Researcher: A phenylalanine sits in a loop of our target, a PilZ domain-containing protein from Pseudovibrio, amid charged side chains. The binder is a 122-residue nanobody, numbered sequentially rather than by an antibody scheme.

The target sequence is MSESDSATETSERRRVRRRRTLKEGRIVFASQSMVFDCVIRDLSDFGARLKMETTIDIPDEFTLYLVHLRQRVQTEVRWRTADTLGVEFVGEKETVSSLMKI

The starting nanobody is QWQLVESGGGLVQAGGSLRLSCTASGFTFSNYALGWYRQTAGNEREWVAFISYRGRTRYADSVKGRFTISRDNAKNTVYLQMNSLKPEDTAVYYCATVDLFYPDATEFYYYWGQGTPVTVSS

The predicted pose of the binder on its target:
Amino acid sequence: MSESDSATETSERRRVRRRRTLKEGRIVFASQSMVFDCVIRDLSDFGARLKMETTIDIPDEFTLYLVHLRQRVQTEVRWRTADTLGVEFVGEKETVSSLMKI
Amino acid sequence: QWQLVESGGGLVQAGGSLRLSCTASGFTFSNYALGWYRQTAGNEREWVAFISYRGRTRYADSVKGRFTISRDNAKNTVYLQMNSLKPEDTAVYYCATVDLFYPDATEFYYYWGQGTPVTVSS
Repeated sequence: MSESDSATETSERRRVRRRRTLKEGRIVFASQSMVFDCVIRDLSDFGARLKMETTIDIPDEFTLYLVHLRQRVQTEVRWRTADTLGVEFVGEKETVSSLMKI
Repeated sequence: QWQLVESGGGLVQAGGSLRLSCTASGFTFSNYALGWYRQTAGNEREWVAFISYRGRTRYADSVKGRFTISRDNAKNTVYLQMNSLKPEDTAVYYCATVDLFYPDATEFYYYWGQGTPVTVSS
């Protein structure tokens, strides 16, 4: 059978399964005047999958707050469905002191 | 099939420079972000640098100011320019990408190359 731990096969010689998360996220844009809640469904070093009621009002760039980590990061949308965004993190993750006030 | 192949590693004196390359095939390279990771024996892989599909970059604090990631979409290649190398930069360097087009999936997959070893001697 395949060499599951040795290297990438089809560039998959090494796969790392990601655990789904159900952690709180906040989408912030327009100089912090617009805030939308979301659920962080998956999280990686590269980005995340975000679930929400609708993606219609969410722009292609925004700040994402990772509430459970007390961090925020600049974020670009790669794809969207009616209720889900796939996003890339495009700036440094920054620690924040007051995520819970919102 | 998705493949990533690293090259450019080797032995270098502290203070020196190396340029690593990672050539990709089997997917539309320009649609994907890429990153560099490194690993020393007995430790987990450590994230080093990231470049988005649009070319925006991020760096780990330990390499900021010394390493530069870049991409050439025409050559399906991502680079890591490593300057002012230190012995603590000694590691096997891997390039990686993540497939984020799974809106209904229960898991992600990282795709990795085989690694290219870098040794920085004092």

How do they meet?

Modeller: Every structure and verdict here is computed, reflecting predicted interface quality with no experiment behind it. That phenylalanine, target F46, touches binder A33, Y37, F50, V98 and Y110. CDR2 arginines pair with target E61 and E76, while CDR3 reaches target R49, W79 and the arginine-rich stretch around R17.

Researcher: Would R56V with A96F be a step backward for this binder?

Modeller: Yes, predicted binding worsens, and the start remains the running best. In CDR2, R56 forms salt bridges with target E61 and E76, which valine cannot make. A96, in CDR3, grazes target F46. The mutant has no reliable pose, so lost charge and crowding are only possible causes.

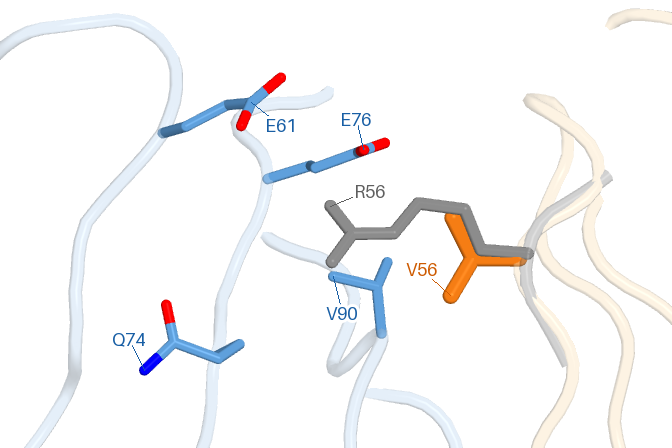
R56V on the earlier pose, near target E61, E76 and V90, with the old side chain gray, the new orange and target residues blue. Throughout, dashed lines are the polar contacts of just the one model drawn; the discussion ignores those that don't recur across predictions.

Researcher: How do A33Y, F101H and Y110E affect the bound state?

Modeller: They are predicted to destabilise it. A33 in CDR1 and Y110 in CDR3 both rest against target F46, while binder F101 brushes target W79. The new contacts are uncertain, but extra bulk or charge may suit the surroundings of that nonpolar phenylalanine poorly.

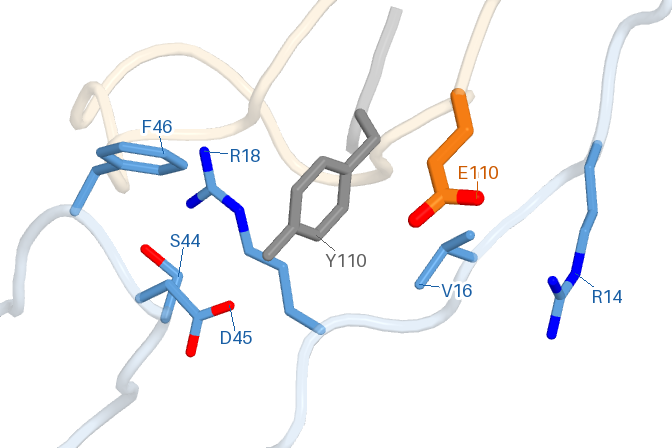
Y110E beside target R18, S44, D45 and F46.

Researcher: Is the mutant with S52Y and Y111A a stronger or weaker candidate?

Modeller: Weaker, by prediction. S52 in CDR2 only skims target E88 and V90, as Y111 in CDR3 does target S11 and E12. Such light contacts, with no dependable mutant pose, leave the loss unexplained.

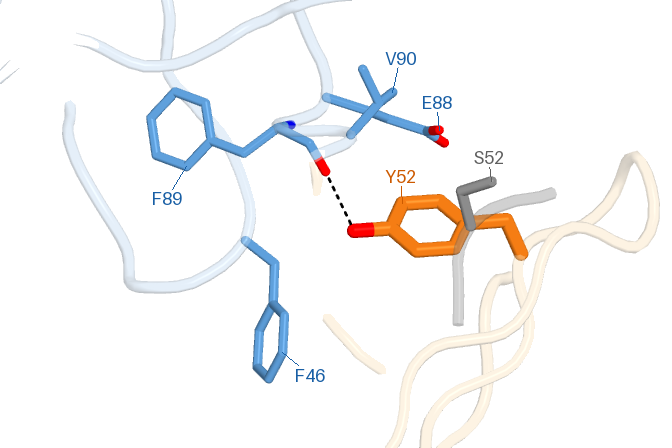
S52Y near target F46, E88 and V90.

Researcher: Are A33P and E107P predicted to improve on the running best?

Modeller: Yes, greatly, and both carry forward. P33 keeps target F46 and adds E88. P107, in CDR3, still lies against target R17 but gives up the salt bridge. Elsewhere, binder F101 gains target F46, and a like-charge approach between binder R45 and target R14 disappears, as do the bridges to target E61. Proline restricts the backbone and may preshape the loops, though neither swap is isolated.

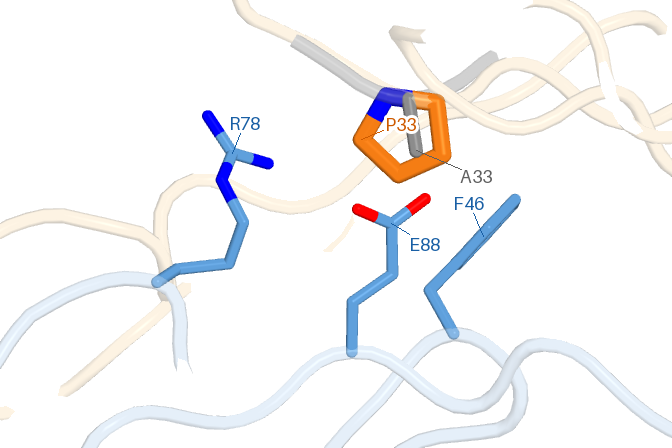
A33P with target F46, R78 and E88.

Researcher: Do G35F, P107E and F108Y reduce affinity?

Modeller: Yes, predicted affinity falls sharply. G35 in CDR1 lies just within reach of target F46, P107 touches target R17, and F108 in CDR3 fits against target R18, D42 and S44. No trustworthy pose emerges. Since the start accommodates E107, crowding at 35 or 108 seems the likelier cause.

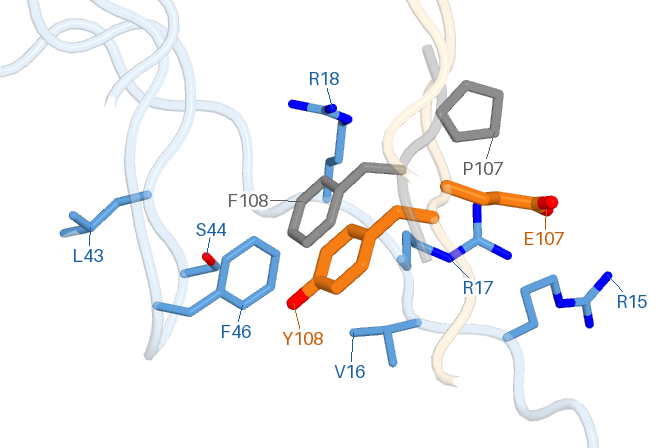
F108Y and P107E near target R17, R18 and S44.

Researcher: Would Y53H with V98Y set the binder back?

Modeller: Yes, modelled binding is far worse. In CDR2, H53 adds hydrogen bonds to target R78 and E88. In CDR3, Y98 extends beyond valine's contact with target F46 to R18 and S44, while binder F108 loses S44 and binder F101 loses F46. The larger ring may displace its neighbours.

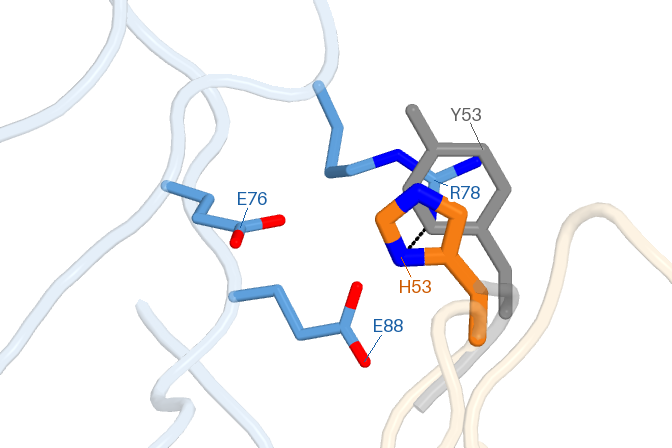
Y53H among target E76, R78 and E88.

Researcher: What is the impact of T97M and Y109E on the bound state?

Modeller: The modelled complex is destabilised. Both lie in CDR3, where position 97 hardly meets target F46 either way. Y109 spans target R15, V16 and R17, whereas E109 holds only R15, with a salt bridge. One charge pair may not repay the ring's broad coverage.

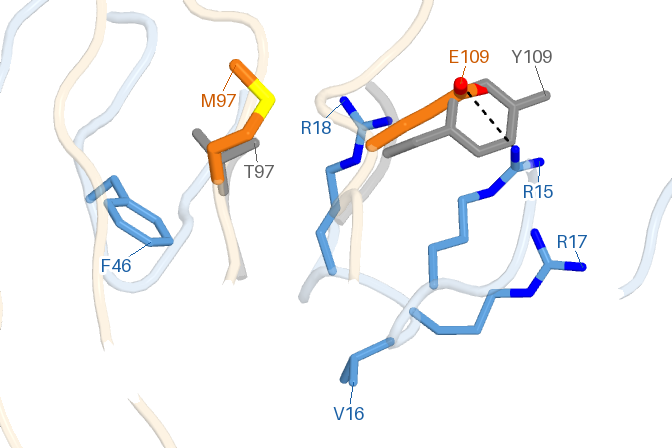
Y109E and T97M with target R15, V16, R17 and F46.

Researcher: Would N31E, L100R and F108Q make a stronger or weaker candidate?

Modeller: Much weaker, the prediction suggests. N31 in CDR1 has a backbone hydrogen bond with target R78. L100 in CDR3 covers target D42, G47, A48 and R49, and binder F108 shares D42. The mutant cannot be placed with confidence, but it replaces two hydrophobic side chains and could put positive charge beside target R49.

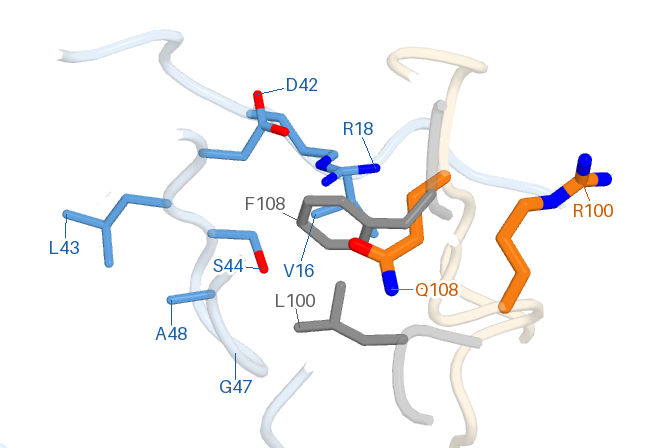
F108Q and L100R near target D42, S44, G47 and A48.

Researcher: Do Y53H, A105P and Y109P improve on the running best?

Modeller: No, they are a large predicted step backward. H53 keeps target R78 but loses the backbone bond with E88. In CDR3, P105 trades a bond with target R49 for contact with R18, and P109 merely grazes target V16. The pose shifts, taking binder P33 off target F46. Losing the Y109 ring may contribute.

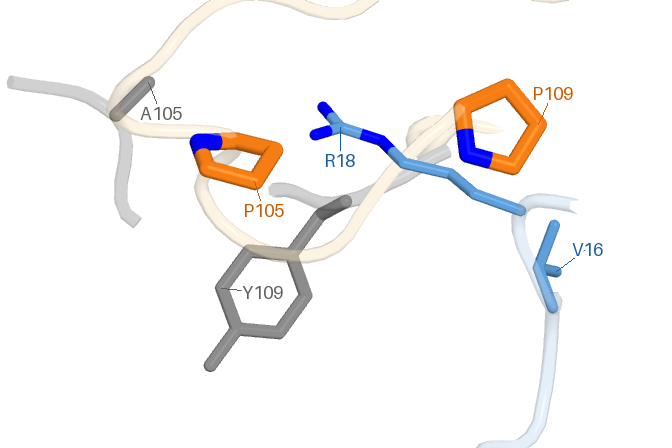
Y109P and A105P near target V16 and R18, with the old binder laid onto the new pose.

Researcher: Do G35L, F101E and Y110D lower affinity?

Modeller: Yes, computed affinity drops steeply. Binder F101 touches target F46, R78 and E88, while binder Y110 covers target R18, S44 and F46 and bonds to the D45 backbone. Without a credible pose, I can only infer that carboxylates replace these rings poorly near acidic D45 and E88. Leucine at 35 may also crowd target F46.

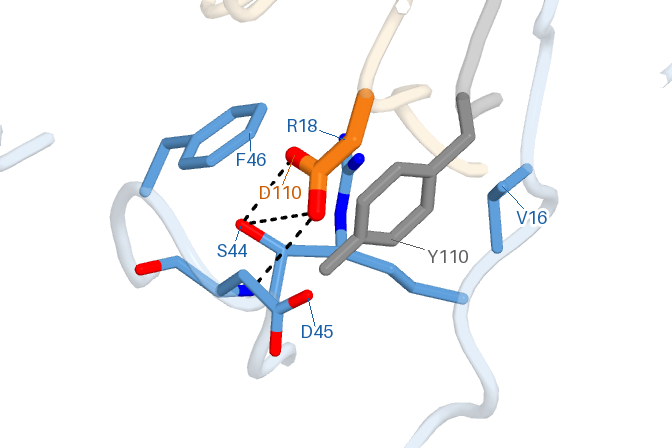
Y110D beside target R18, D45 and F46.

Researcher: Would S52M, V98T and Y110F be a step backward?

Modeller: Yes, a large one for predicted binding. M52 presses on target E88, which binder P33 loses, and T98 retains target F46. F110 keeps target R18 and F46 but loses S44 and the bond to the D45 backbone. Tyrosine's hydroxyl may therefore matter, although the other swaps could share the blame.

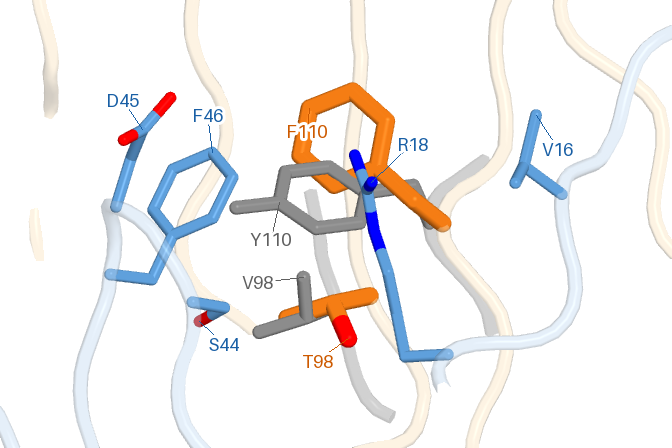
Y110F and V98T with target S44, D45 and F46.

Researcher: How would you characterise the effect of F50V, R56G and T97S?

Modeller: The bound state is predicted to be less stable. V50 in CDR2 still meets target F46, though with a smaller side chain, and position 97 remains marginal. G56 forfeits the salt bridge with target E76, and binder P103 loses target W79. New contacts, including binder W47 on target D45, apparently do not compensate.

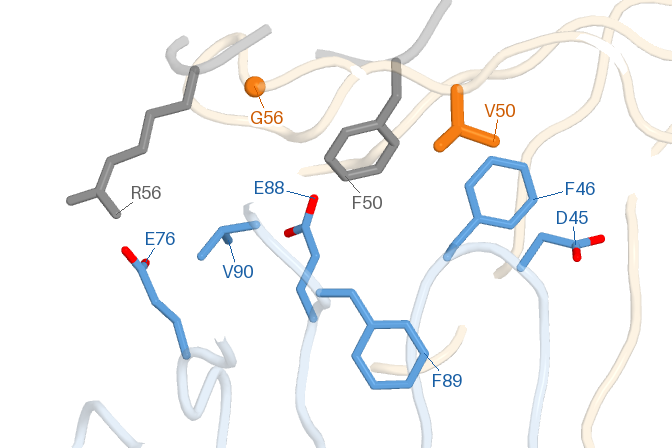
F50V and R56G near target F46, E76 and V90.

Researcher: Is the mutant with R54G and Y110G stronger or weaker?

Modeller: Far weaker, as modelled. R54 in CDR2 only brushes target E76, whereas Y110 lies across target R18, S44 and F46. The pose is unresolved, but removing that ring seems the greater loss, and two glycines may loosen the loops.

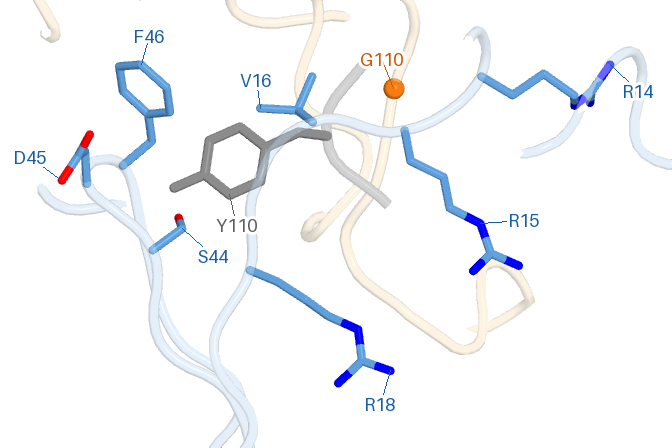
Y110G with target R18, S44, D45 and F46.

Researcher: Are S52T, Y53K and Y111S expected to be an improvement?

Modeller: No, a major predicted setback. T52 picks up target V90, while S111 gives up tyrosine's contact with target R15. K53 keeps the backbone bond with target E88 but brings positive charge close to target R78, so repulsion is plausible.

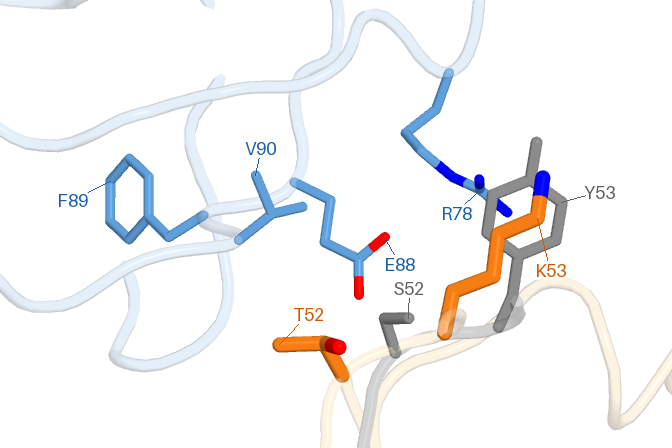
Y53K and S52T beside target R78, E88 and V90.

Researcher: Does N31D with Y53H reduce affinity?

Modeller: No, predicted affinity rises, and both join the prolines in the running best. D31 keeps its backbone bond with target R78, whose charge it may complement. H53 retains tyrosine's contacts and adds packing and a hydrogen bond with target E88. Y53H also appears in two losing mutants, so its companions seem to matter.

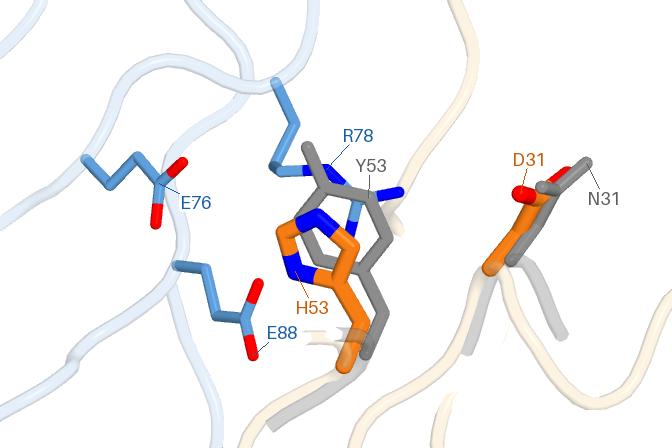
Y53H and N31D near target E76, R78 and E88.

Researcher: What do F101L, Y102D and A105P do to the bound state?

Modeller: They are predicted to stabilise it, and all three CDR3 swaps carry forward. The pose shifts. L101 keeps only target R78 from phenylalanine's broad footprint, while binder L100 gains target F46. Position 102 moves its backbone bond from target W79 to R49, and P105, where alanine skimmed R49, makes one with target R20. Aspartate may suit this basic patch, but the loop seems to resettle as a whole.

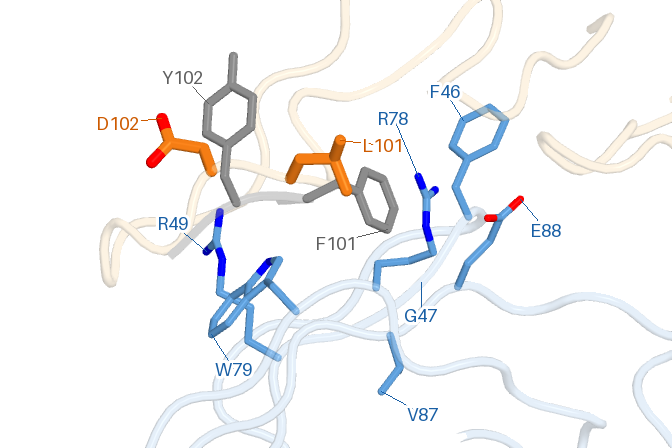
F101L and Y102D with target F46, R49, R78 and W79.

Researcher: Would T57R, R58K and Y110L give a stronger or weaker candidate?

Modeller: Much weaker, by prediction. In CDR2, R57 finds no steady partner where threonine grazed target E92. K58 touches target G91 and E92 but loses arginine's bond to the D45 backbone. L110 meets target R18 and F46 yet loses tyrosine's bonds to D45. Packing seems a poor substitute for those hydrogen bonds.

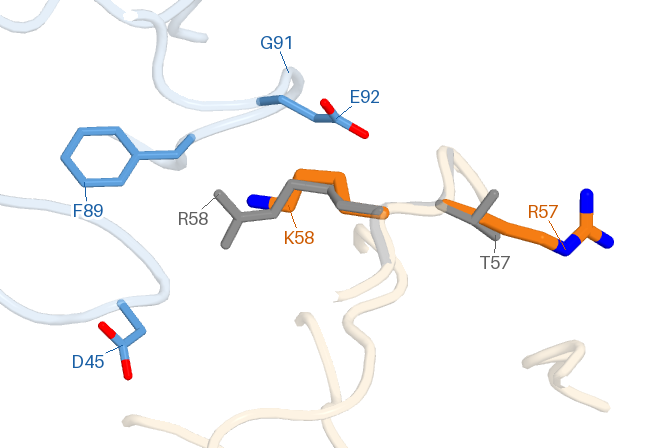
R58K and T57R near target D45, G91 and E92, with the old binder laid onto the new pose.

Researcher: Do R56K, L101F and T106D improve on the running best?

Modeller: No, predicted binding declines. K56 exchanges contacts with target V90 for a salt bridge with E76. F101 recovers its broad footprint, but the pose shifts and binder L100 leaves target F46. In CDR3, positions 102 and 106 both lose backbone bonds with target R49, which may outweigh the gains.

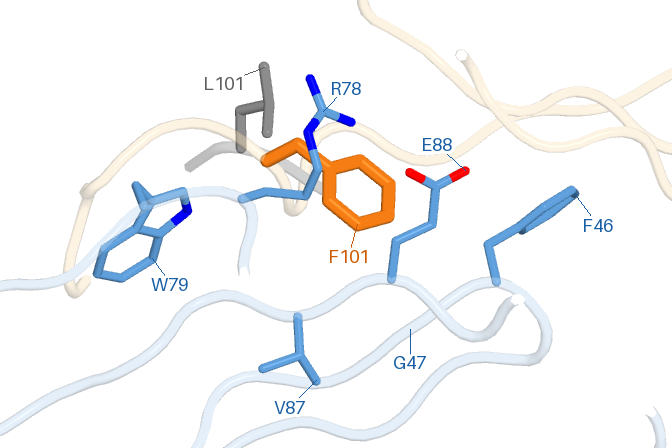
L101F near target F46, R78 and E88, with the old binder laid onto the new pose.

Researcher: Which design is best overall?

Modeller: The one carrying N31D, A33P, Y53H, F101L, Y102D, A105P and E107P. It is predicted to bind far better than the start, with a confidently modelled interface.

Its sequence is QWQLVESGGGLVQAGGSLRLSCTASGFTFSDYPLGWYRQTAGNEREWVAFISHRGRTRYADSVKGRFTISRDNAKNTVYLQMNSLKPEDTAVYYCATVDLLDPDPTPFYYYWGQGTPVTVSS

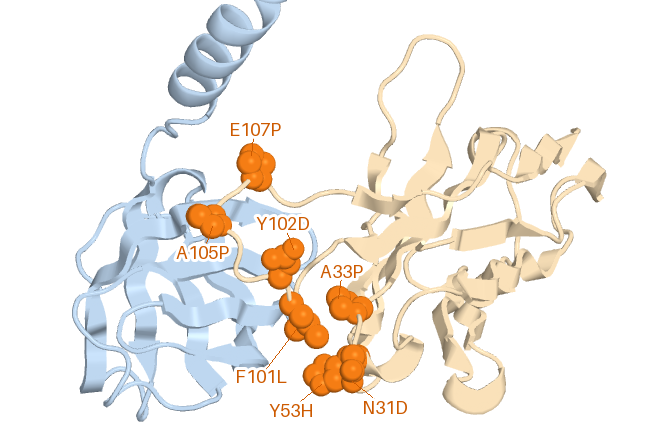
The whole final complex, with the target pale blue, the binder pale orange and side chains that differ from the start as orange spheres.

Researcher: What does this target want from a binder?

Modeller: The predictions favor nonpolar side chains around target F46, supplied by binder P33, F50, V98 and L100, with F108 covering the neighbouring strands. They favor hydrogen bonds to target D45 from binder Y37, R58 and Y110. Near target R78 and E88 they prefer binder D31 with H53, alongside arginines at 54 and 56 for target E76 and V90. They also favor a proline-rich CDR3 that makes backbone bonds with target R49.

They disfavor bulk at binder positions 35 and 98, positive charge at 53 or 100, and replacing R56, F108, Y109 or Y110. Because the swaps come in groups, each preference is an inference. The most repeated warning is at binder position 110, where every mutant lacking tyrosine fares worse, even the one with phenylalanine.